# Nanobody against the FAD assembly factor SdhE: residue swaps at a mixed greasy and acidic site

This site asks one small surface to satisfy two kinds of chemistry. Part of it is greasy, built from leucine, methionine and aromatic side chains that favor nonpolar partners. Right beside that lie acidic residues and small polar ones, which favor positive charge and hydrogen bonds. A binder has to serve both without putting the wrong group in the wrong place.

The target is SdhE from Alphaproteobacteria, a small protein that helps attach FAD to succinate dehydrogenase; the sequence used may be one domain of it. The binder is a nanobody (VHH), which reaches its target mainly through three loops, CDR1, CDR2 and CDR3. Structures and binding effects alike are computed estimates here, and only experiments could confirm them.

Target sequence: MTDLTPLTEIETLKKAIRYRAEHRGTKEADWLIGGFIRSHISDFSNEEIHHLKSLVDLDDESFFKQVDSPQKPYLMLIQLFKTYKDSL

Starting nanobody: QVQLVETGGGLVQAGGSLRLSCAASGSIRRIVKMGWFRQAPGKEREFVATINTFFGSTYYADSVKGRFTISRDNGKNMVYLQMHSLKPEDTAIYYCAARLVGGGGSPDSYNYWGQGTQVTVSS

In silico complex, binder last:
């Protein structure tokens, strides 16, 4: 009856990140950003998860502005995303 | 394609030290993580340590924390496992592994593995 295994804050963030990345509103963005997150969500440290959350919460226009001109704290996240995109 | 070659294994007395090296070649710019795993006779392969090459973060199995250090050599595509305070239970074949960006499989999987190097710790 009682569930004593609460979700950690990090696991809650990971779920939110996956959901947001997979529901962008266009097939292309869902596929590209959702695919990146699905493929690499376990590759991030806890600190990077916090930054990733703020990055994926951007609307698509703002997200791709970061891809074109990355700023802190997104530099390495965007580098990883570009490497992913180039591997497709 | 990535090729991984481990070196540095050998026989060492308990309490001793050993440094393993892993040289990566090929499509190395796509490597997102490198790690060390080990397999003792009759046991399943177990995680030892990993380093994320984009972010630099490291993680260790509880059984090796404080005794083993994973590191990388800038620009040389080398990853090291420095082992101190070795115990007979550390005896195993040690494997280097690499996970690639876009390499497929589950997020927890590794795409390429080395041939392994034997570490034997005598009492």
């Amino acid at each position: 009856m009682t569930d004593l295994t609460p979700l950690t804050e990090i696991e809650t963030l990971k779920k939110a990140i996956r959901y947001r990345a997979e529901h962008r509103g266009t097939k292309e963005a869902d596929w590209l950003i959702g695919g990146f997150i699905r493929s690499h969500i376990s590759d991030f440290s806890n600190e990077e998860i916090h930054h990733l959350k703020s990055l994926v919460d951007l609307d698509d226009e703002s997200f791709f502005k970061q891809v074109d001109s990355p700023q802190k704290p997104y530099l390495m996240l965007i580098q990883l995303f570009k490497t992913y995109k180039d591997s497709l | 394609q990535v090729q991984l070659v481990e070196t540095g294994g050998g026989l060492v007395q308990a309490g001793g030290s050993l440094r393993l090296s892993c040289a990566a070649s090929g499509s190395i710019r796509r490597i997102v993580k490198m790690g060390w795993f080990r397999q003792a006779p009759g046991k399943e392969r177990e995680f030892v340590a990993t380093i994320n090459t984009f972010f630099g973060s490291t993680y260790y199995a509880d059984s090796v924390k404080g005794r083993f250090t994973i590191s990388r050599d800038n620009g040389k595509n080398m990853v090291y496992l420095q082992m101190h305070s070795l115990k007979p239970e550390d005896t195993a074949i040690y494997y280097c592994a690499a996970r690639l960006v876009g390499g497929g499989g589950s997020p927890d999987s590794y795409n390429y593995w080395g041939q392994g190097t034997q570490v034997t710790v005598s009492s």

Residues are numbered sequentially along each chain as shown, not by an antibody scheme. On the target, the greasy side of the site includes F44, M76, L77, L80, Y84 and L88. The acidic residues are D43 and E48, and S39, H40, S42, S45, Q79, T83 and S87 add polar surface. The starting nanobody has no reliable modelled placement on the target, so its contacts can't be read. Each step below is compared with the parent sequence, meaning the best design so far.

## G102P

This swap is in CDR3, where glycine gives way to proline. With no trustworthy placement for the parent sequence, nothing can be said about what G102 touches.

After G102P, the binder is expected to show a loss in affinity relative to the parent sequence, which stays as it is. P102 has no readable contacts either. Proline is bulkier and stiffer than glycine, which may suit this spot poorly, but no contact is there to back that up.

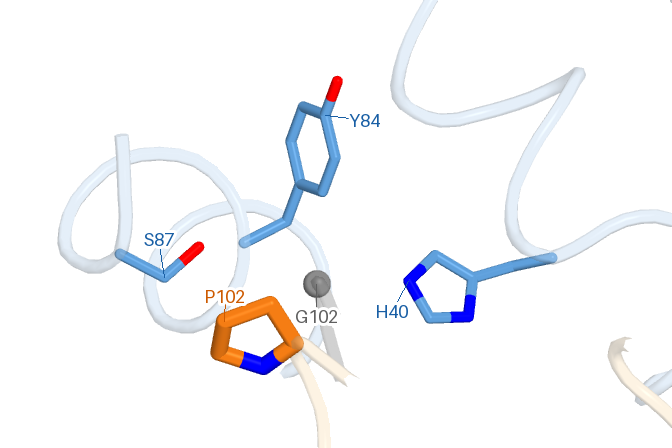
Close-up of G102P, with the old side chain in gray, the new one in orange and target residues H40, Y84 and S87 in blue. Only one of the repeated predictions is pictured each time, with dashes for its possible hydrogen bonds; the description keeps to bonds found in a majority of the models.

## V32L + K33D

Both swaps are in CDR1. V32L slightly enlarges a nonpolar side chain, while K33D turns a positive charge into a negative one. The contacts of V32 and K33 are still unknown.

In the V32L + K33D variant, recognition of the target is predicted to be poorer, and the parent sequence is kept. The new residues have no dependable contacts. The charge reversal is a reasonable suspect, since the site already holds D43 and E48, but the two swaps aren't separated.

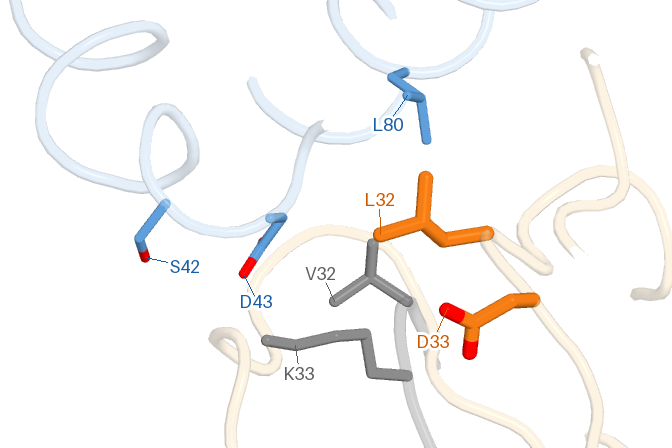
Close-up of V32L + K33D, with target residues S42, D43 and L80.

## G103P + N111Q

Here two CDR3 residues change together: G103 becomes proline, and N111 becomes the slightly longer glutamine. Neither has a known contact beforehand.

Scoring of G103P + N111Q against the target places it far above the parent sequence, a large predicted gain. Both swaps carry forward. The binder now has a confident modelled placement, in which P103 rests against the target's Y84 and L88, while Q111 makes no lasting contact. Proline's nonpolar surface plausibly suits these two neighbors, though the pair was tried only together.

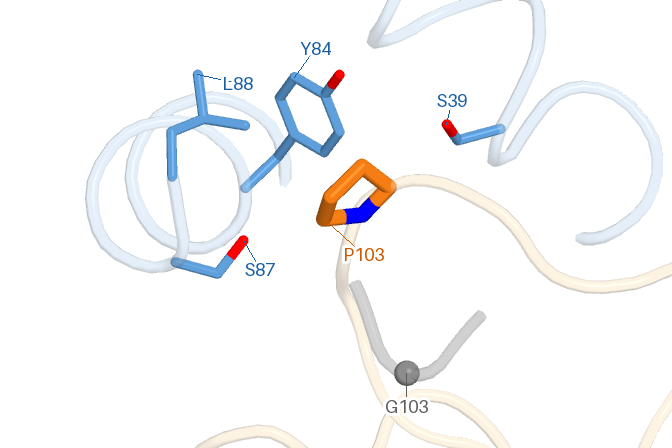
Close-up of G103P, with the old binder laid onto the new pose and target residues S39, Y84, S87 and L88.

## F55R + G102L

With a placement to read, the parent sequence shows F55 of CDR2 nestled among the target's F44, E48, M76, L77 and L80. G102 of CDR3 uses its backbone to hydrogen-bond H40. The swaps put arginine at 55 and leucine at 102.

F55R + G102L may render the binder far less potent at binding the target than the parent sequence, by prediction, so neither swap is kept. The reliable placement disappears, and with it any contacts for R55 or L102. Arginine could in principle pair with E48, but a charged side chain probably fits poorly among so many greasy neighbors. G102L may share the blame.

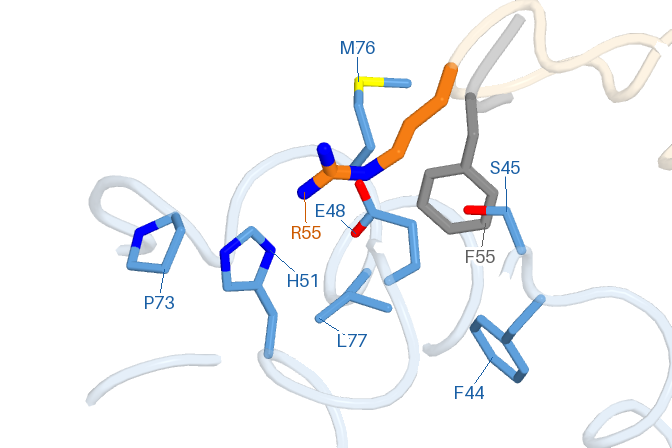
Close-up of F55R, with the variant laid onto the earlier design's pose and target residues F44, S45, E48, H51, P73, M76 and L77.

## F54M + G102V

F54, next to F55 in CDR2, lies against the target's M76, Q79, L80 and T83. It becomes methionine, which is nonpolar but not aromatic. G102, with its backbone hydrogen bond to H40, becomes valine.

Computed F54M + G102V vs. the parent sequence; the predicted outcome is strongly negative for binding, and the parent sequence stands. No dependable contacts remain for M54 or V102. Losing the flat aromatic ring, adding bulk at 102, or both could be responsible.

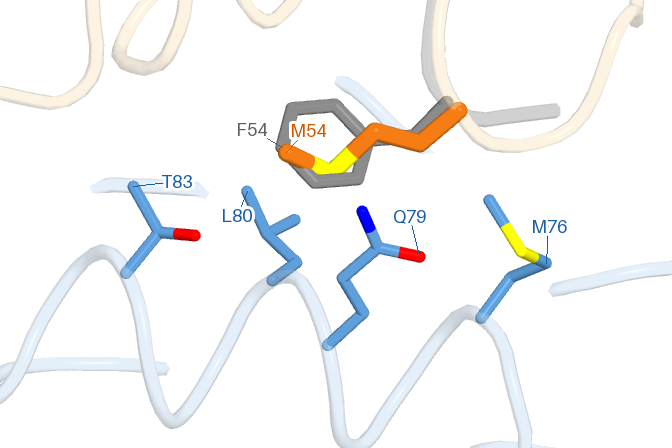
Close-up of F54M, with target residues M76, Q79, L80 and T83.

## L100A + D108S

Both positions are in CDR3. L100 only grazes H40, and D108 sits near the target's D43, where two negative charges should repel. The swaps trim L100 to alanine and replace D108 with uncharged serine.

On the matter of L100A + D108S, predicted binding suffers badly, and the parent sequence is retained. Neither A100 nor S108 has a readable contact in the variant. Easing the repulsion at D43 might have been expected to help, so the contacts don't explain this loss, and the two swaps can't be told apart.

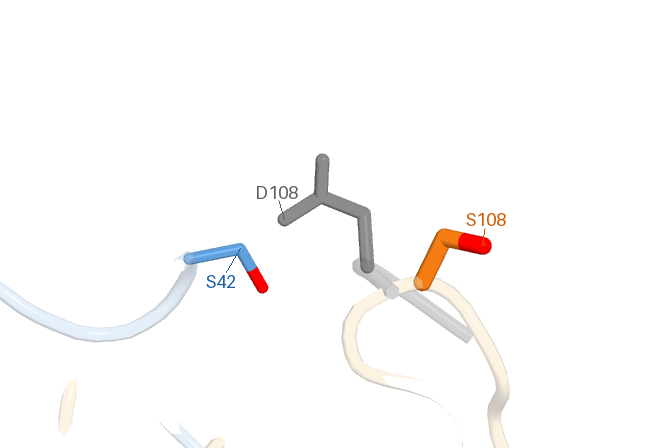
Close-up of D108S, with target residue S42.

## G104T

G104 is in CDR3, one place after P103, and makes only slight contact with the target's S39. Threonine adds a small polar side chain there.

After G104T, the binder is expected to show a gain in affinity over the parent sequence, and T104 carries forward. Yet T104 touches S39 as lightly as the glycine did. The contacts leave this gain unexplained.

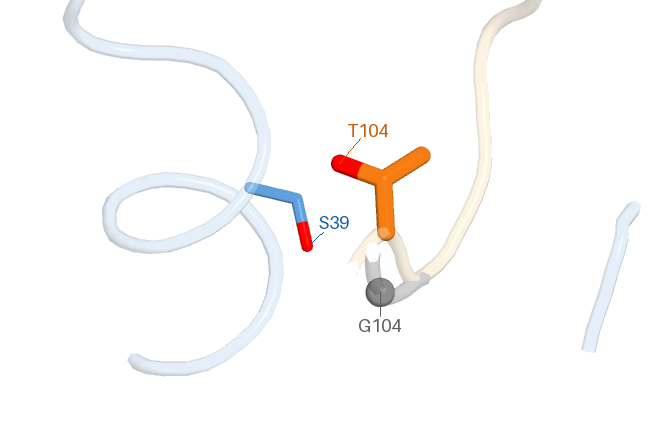
Close-up of G104T, with target residue S39.

## R30V + G102F

R30 of CDR1 lightly brushes the target's T83 and S87, and G102 still hydrogen-bonds H40 through its backbone. The swaps replace the charged arginine with nonpolar valine and the glycine with large, aromatic phenylalanine.

In the R30V + G102F variant, recognition of the target is predicted to be much poorer, and the parent sequence is unchanged. The placement is lost, so V30 and F102 show no contacts. Crowding by the bulky F102 is a likely contributor, given how slight R30's contacts were, but R30V isn't cleared.

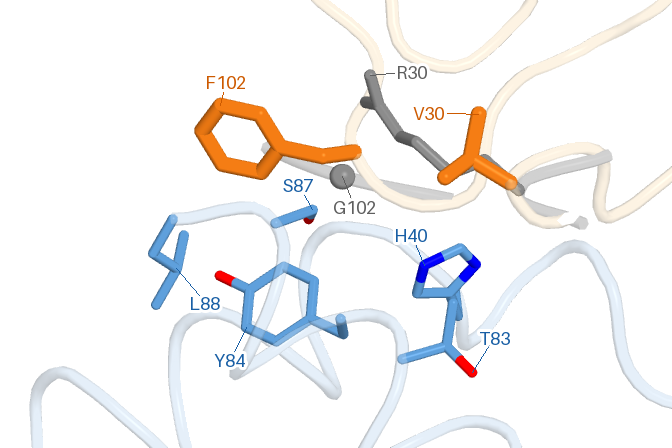
Close-up of R30V + G102F, with target residues H40, T83, Y84, S87 and L88.

## F54G + F55L

This step changes both CDR2 phenylalanines. F54 covers M76, Q79, L80 and T83, while F55 covers F44, E48, M76, L77 and L80. F54G removes the side chain altogether, and F55L keeps a nonpolar group but gives up the ring.

Scoring of F54G + F55L against the target places it far below the parent sequence, again a prediction, and both phenylalanines stay. No reliable contacts survive at either position. The likely reason is the loss of nonpolar, aromatic surface over the greasy patch, with the share of each swap unknown.

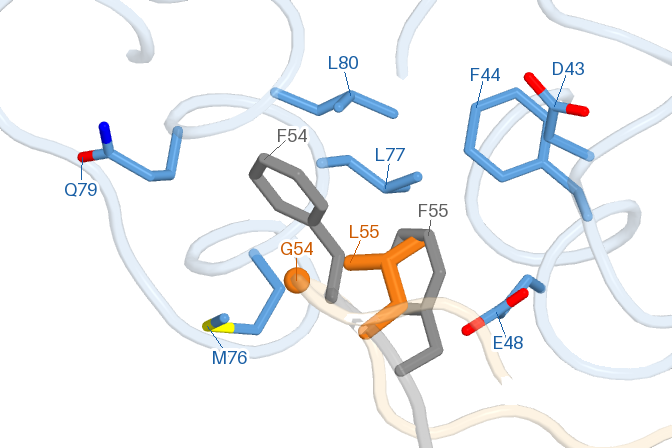
Close-up of F54G + F55L, with target residues D43, F44, E48, M76, L77, Q79 and L80.

## V32M + T53S

V32 of CDR1 packs on the target's D43, while T53 of CDR2 has no steady contact. Methionine lengthens the nonpolar side chain at 32, and serine slightly trims the polar one at 53.

V32M + T53S may render the binder more potent at binding the target than the parent sequence, by prediction, and both swaps carry forward. M32 keeps its contact with D43 and adds L80, while S53 still touches nothing steadily. Elsewhere, the binder's S57 gains a hydrogen bond to E48, and V101 no longer leans on H40. Methionine's extra length plausibly helps it reach L80, but T53S came along and can't be ruled out.

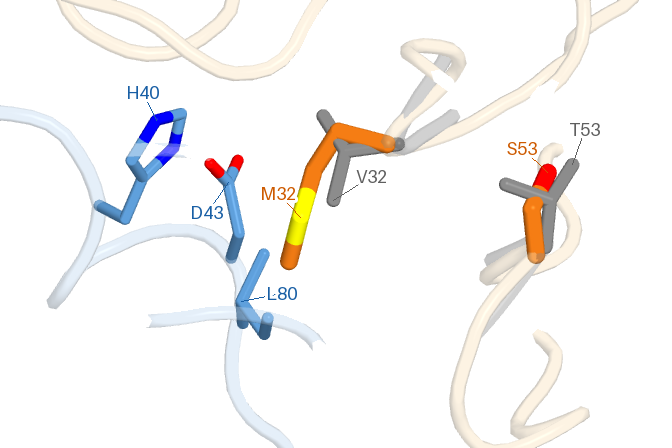
Close-up of V32M + T53S, with target residues H40, D43 and L80.

## I28V

I28, near the start of CDR1, has no steady contact with the target. Valine is just a slightly smaller nonpolar residue.

Computed I28V vs. the parent sequence; the predicted outcome is roughly flat for binding, and I28 is kept. V28 makes no steady contact either. A small change in size away from the interface would be expected to matter little.

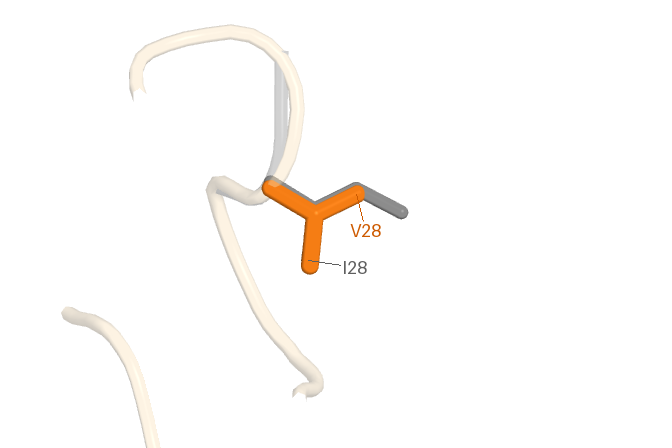
Close-up of I28V, with no target residue close enough to be drawn.

## N52H + S57G

Both residues belong to CDR2. N52 uses its side chain to hydrogen-bond the backbone of D43, and S57 hydrogen-bonds E48. The swaps bring in the larger, ringed histidine at 52 and glycine, with no side chain, at 57.

On the matter of N52H + S57G, predicted binding suffers, and the parent sequence stays. H52 preserves the hydrogen bond and also packs on D43, whereas G57 has no steady contact. The missing polar link to E48 is the likelier cause, though N52H isn't excluded.

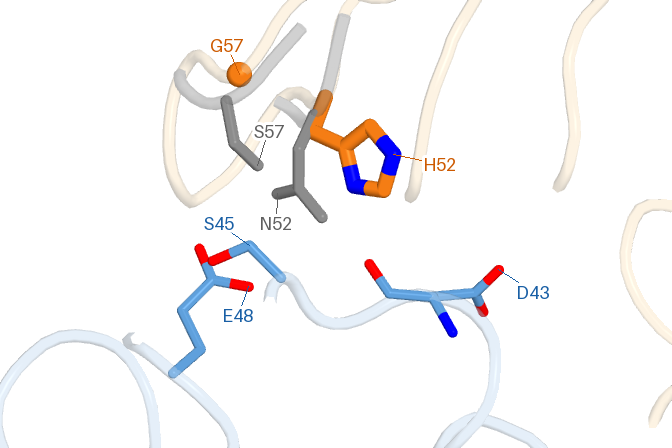
Close-up of N52H + S57G, with target residues D43, S45 and E48.

## R29S + R99K

R29 of CDR1 makes slight contact with T83. R99 of CDR3 does much more: it forms a salt bridge with D43, packs on it, and hydrogen-bonds the backbone of S39. The swaps give uncharged serine at 29 and lysine, which keeps the positive charge, at 99.

After R29S + R99K, the binder is expected to show a loss in affinity relative to the parent sequence, so both arginines remain. Even so, S29 still grazes T83, and K99 retains every listed contact of R99. F55 also picks up L80, and the backbone of P107 hydrogen-bonds S42. These contacts don't account for the loss.

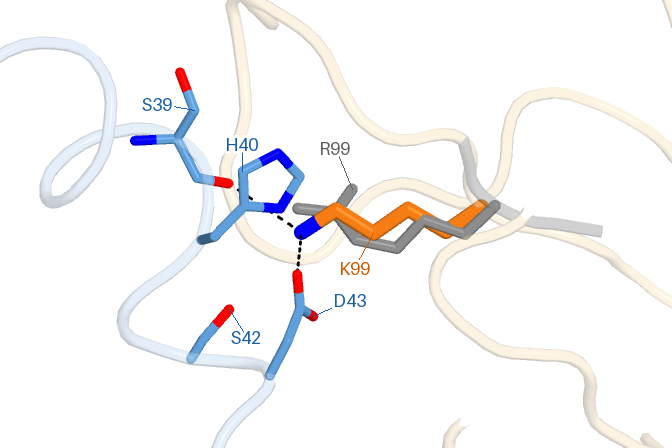
Close-up of R99K, with target residues S39, H40, S42 and D43.

## P103L

P103 of CDR3 now packs on the target's L88. Leucine is also nonpolar, but larger and more flexible.

In the P103L variant, recognition of the target is predicted to be much poorer, and P103 stays. L103 loses L88 and merely skims S39. V101 moves onto H40 and P107 onto S42, while S57 loses its bond to E48, R99 no longer packs on D43, and D108 moves away from D43. Being nonpolar is evidently not enough here; proline's compact, rigid shape may be what suits the spot.

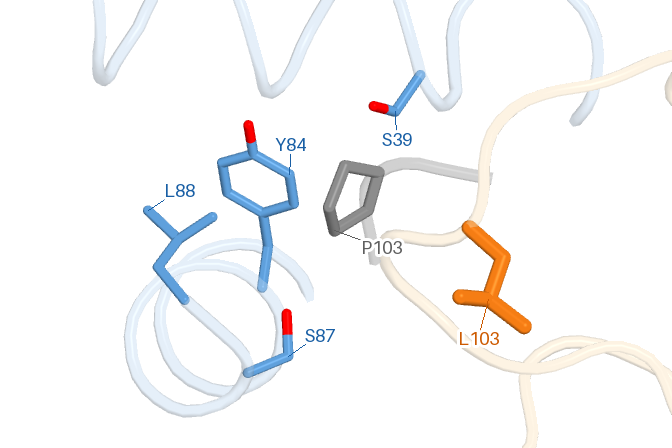
Close-up of P103L, with target residues S39, Y84, S87 and L88.

## F55L

This step tests F55L alone. In the current parent sequence, F55 packs on F44, E48, M76 and L77.

Scoring of F55L against the target places it far below the parent sequence, by prediction, and F55 is kept. L55 holds on to E48 only, S57 loses its hydrogen bond to that same residue, and V101 shifts onto H40. Leucine is nonpolar but lacks the aromatic ring, which probably explains the lost coverage of F44, M76 and L77.

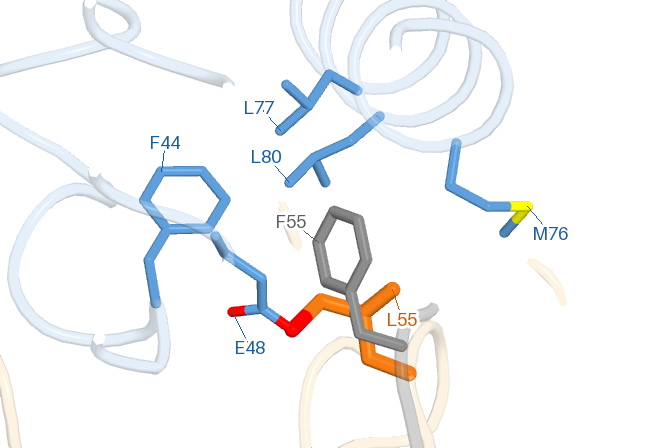
Close-up of F55L, with target residues F44, E48, M76, L77 and L80.

## I28V + R99K

I28 has no steady contact, and R99 has its salt bridge and packing with D43 plus the hydrogen bond to the backbone of S39. Both swaps have appeared before, but not together.

I28V + R99K may render the binder about as potent at binding the target as the parent sequence, by prediction, and the parent sequence is left alone. V28 stays out of contact, and K99 repeats all of R99's interactions. T104 adds packing and a backbone hydrogen bond to S39, and D108 is no longer close to D43. Lysine's positive charge probably suffices for D43. That makes R29S the likelier source of the loss in R29S + R99K, though this remains an inference.

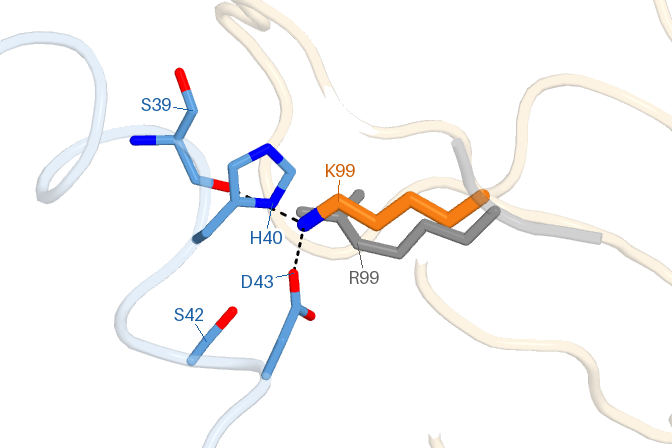
Close-up of R99K, with target residues S39, H40, S42 and D43.

## R99L + V101A

R99 makes the same D43 and S39 contacts as before, and V101, also in CDR3, packs on L80, T83 and Y84. Leucine removes the charge at 99, and alanine shrinks the nonpolar side chain at 101.

Computed R99L + V101A vs. the parent sequence; the predicted outcome is strongly negative for binding, and neither swap is adopted. The placement collapses, leaving no contacts to read for L99 or A101. Leucine can't form a salt bridge with D43, a probable part of the cause, and the smaller A101 may add to it.

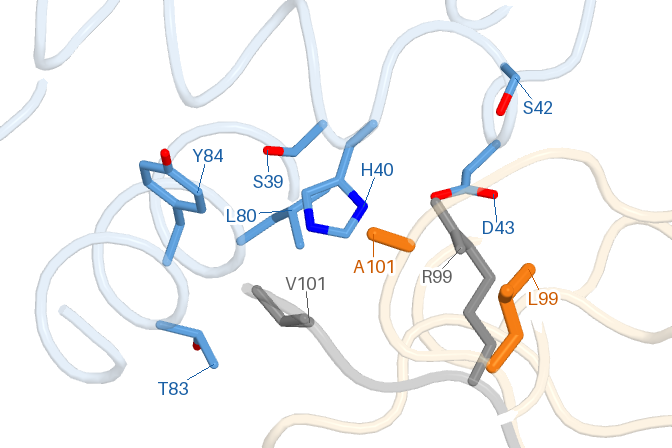
Close-up of R99L + V101A, with the variant laid onto the earlier design's pose and target residues S39, H40, S42, D43, L80, T83 and Y84.

## The overall best

The best design is the one reached at V32M + T53S. It differs from the starting nanobody by V32M, T53S, G103P, G104T and N111Q, and is predicted to bind far better than that start.

Best nanobody: QVQLVETGGGLVQAGGSLRLSCAASGSIRRIMKMGWFRQAPGKEREFVATINSFFGSTYYADSVKGRFTISRDNGKNMVYLQMHSLKPEDTAIYYCAARLVGPTGSPDSYQYWGQGTQVTVSS

Its modelled interface is confident. Besides the contacts already described, K33 packs on D43 and forms a salt bridge with it.

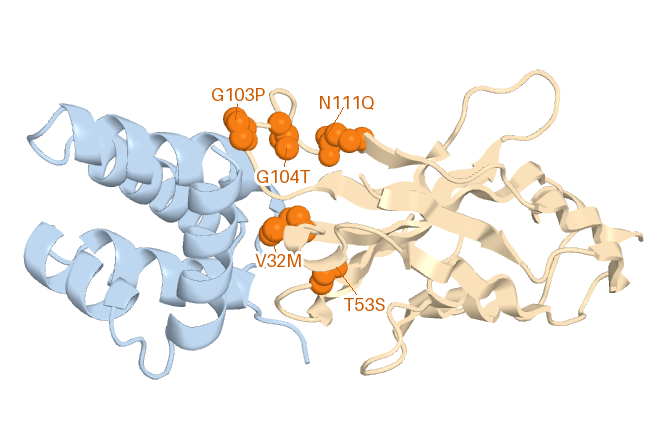
The whole final complex, with the target in pale blue, the binder in pale orange and the side chains that differ from the start as orange spheres.

## What this target wants from a binder

The predictions favor aromatic side chains over the greasy patch. F55 is the best supported: leucine alone costs a great deal there, and arginine fares badly in company with G102L. F54 looks similar, but was only ever changed alongside another residue. At 103 they favor proline over leucine, and at 32 a long nonpolar methionine, with T53S sharing the credit.

Around D43 they favor positive charge. Lysine appears to serve as well as arginine at 99, while the uncharged leucine coincides with collapse, though V101A was present too. K33 also pairs with D43, and its one replacement, the acidic K33D, did poorly together with V32L. Small polar side chains suit the edges: N52 at the backbone of D43, and probably S57 at E48.

G102 is best left as glycine. Proline, leucine, valine and phenylalanine all go with predicted losses, although only proline was tried alone, and before there was a placement to read. What to avoid, then, is charge or lost aromatic surface in the greasy patch, lost positive charge at D43, and bulk at 102. The gain from G104T and the loss from L100A + D108S remain unexplained, a reminder that contacts tell only part of the story.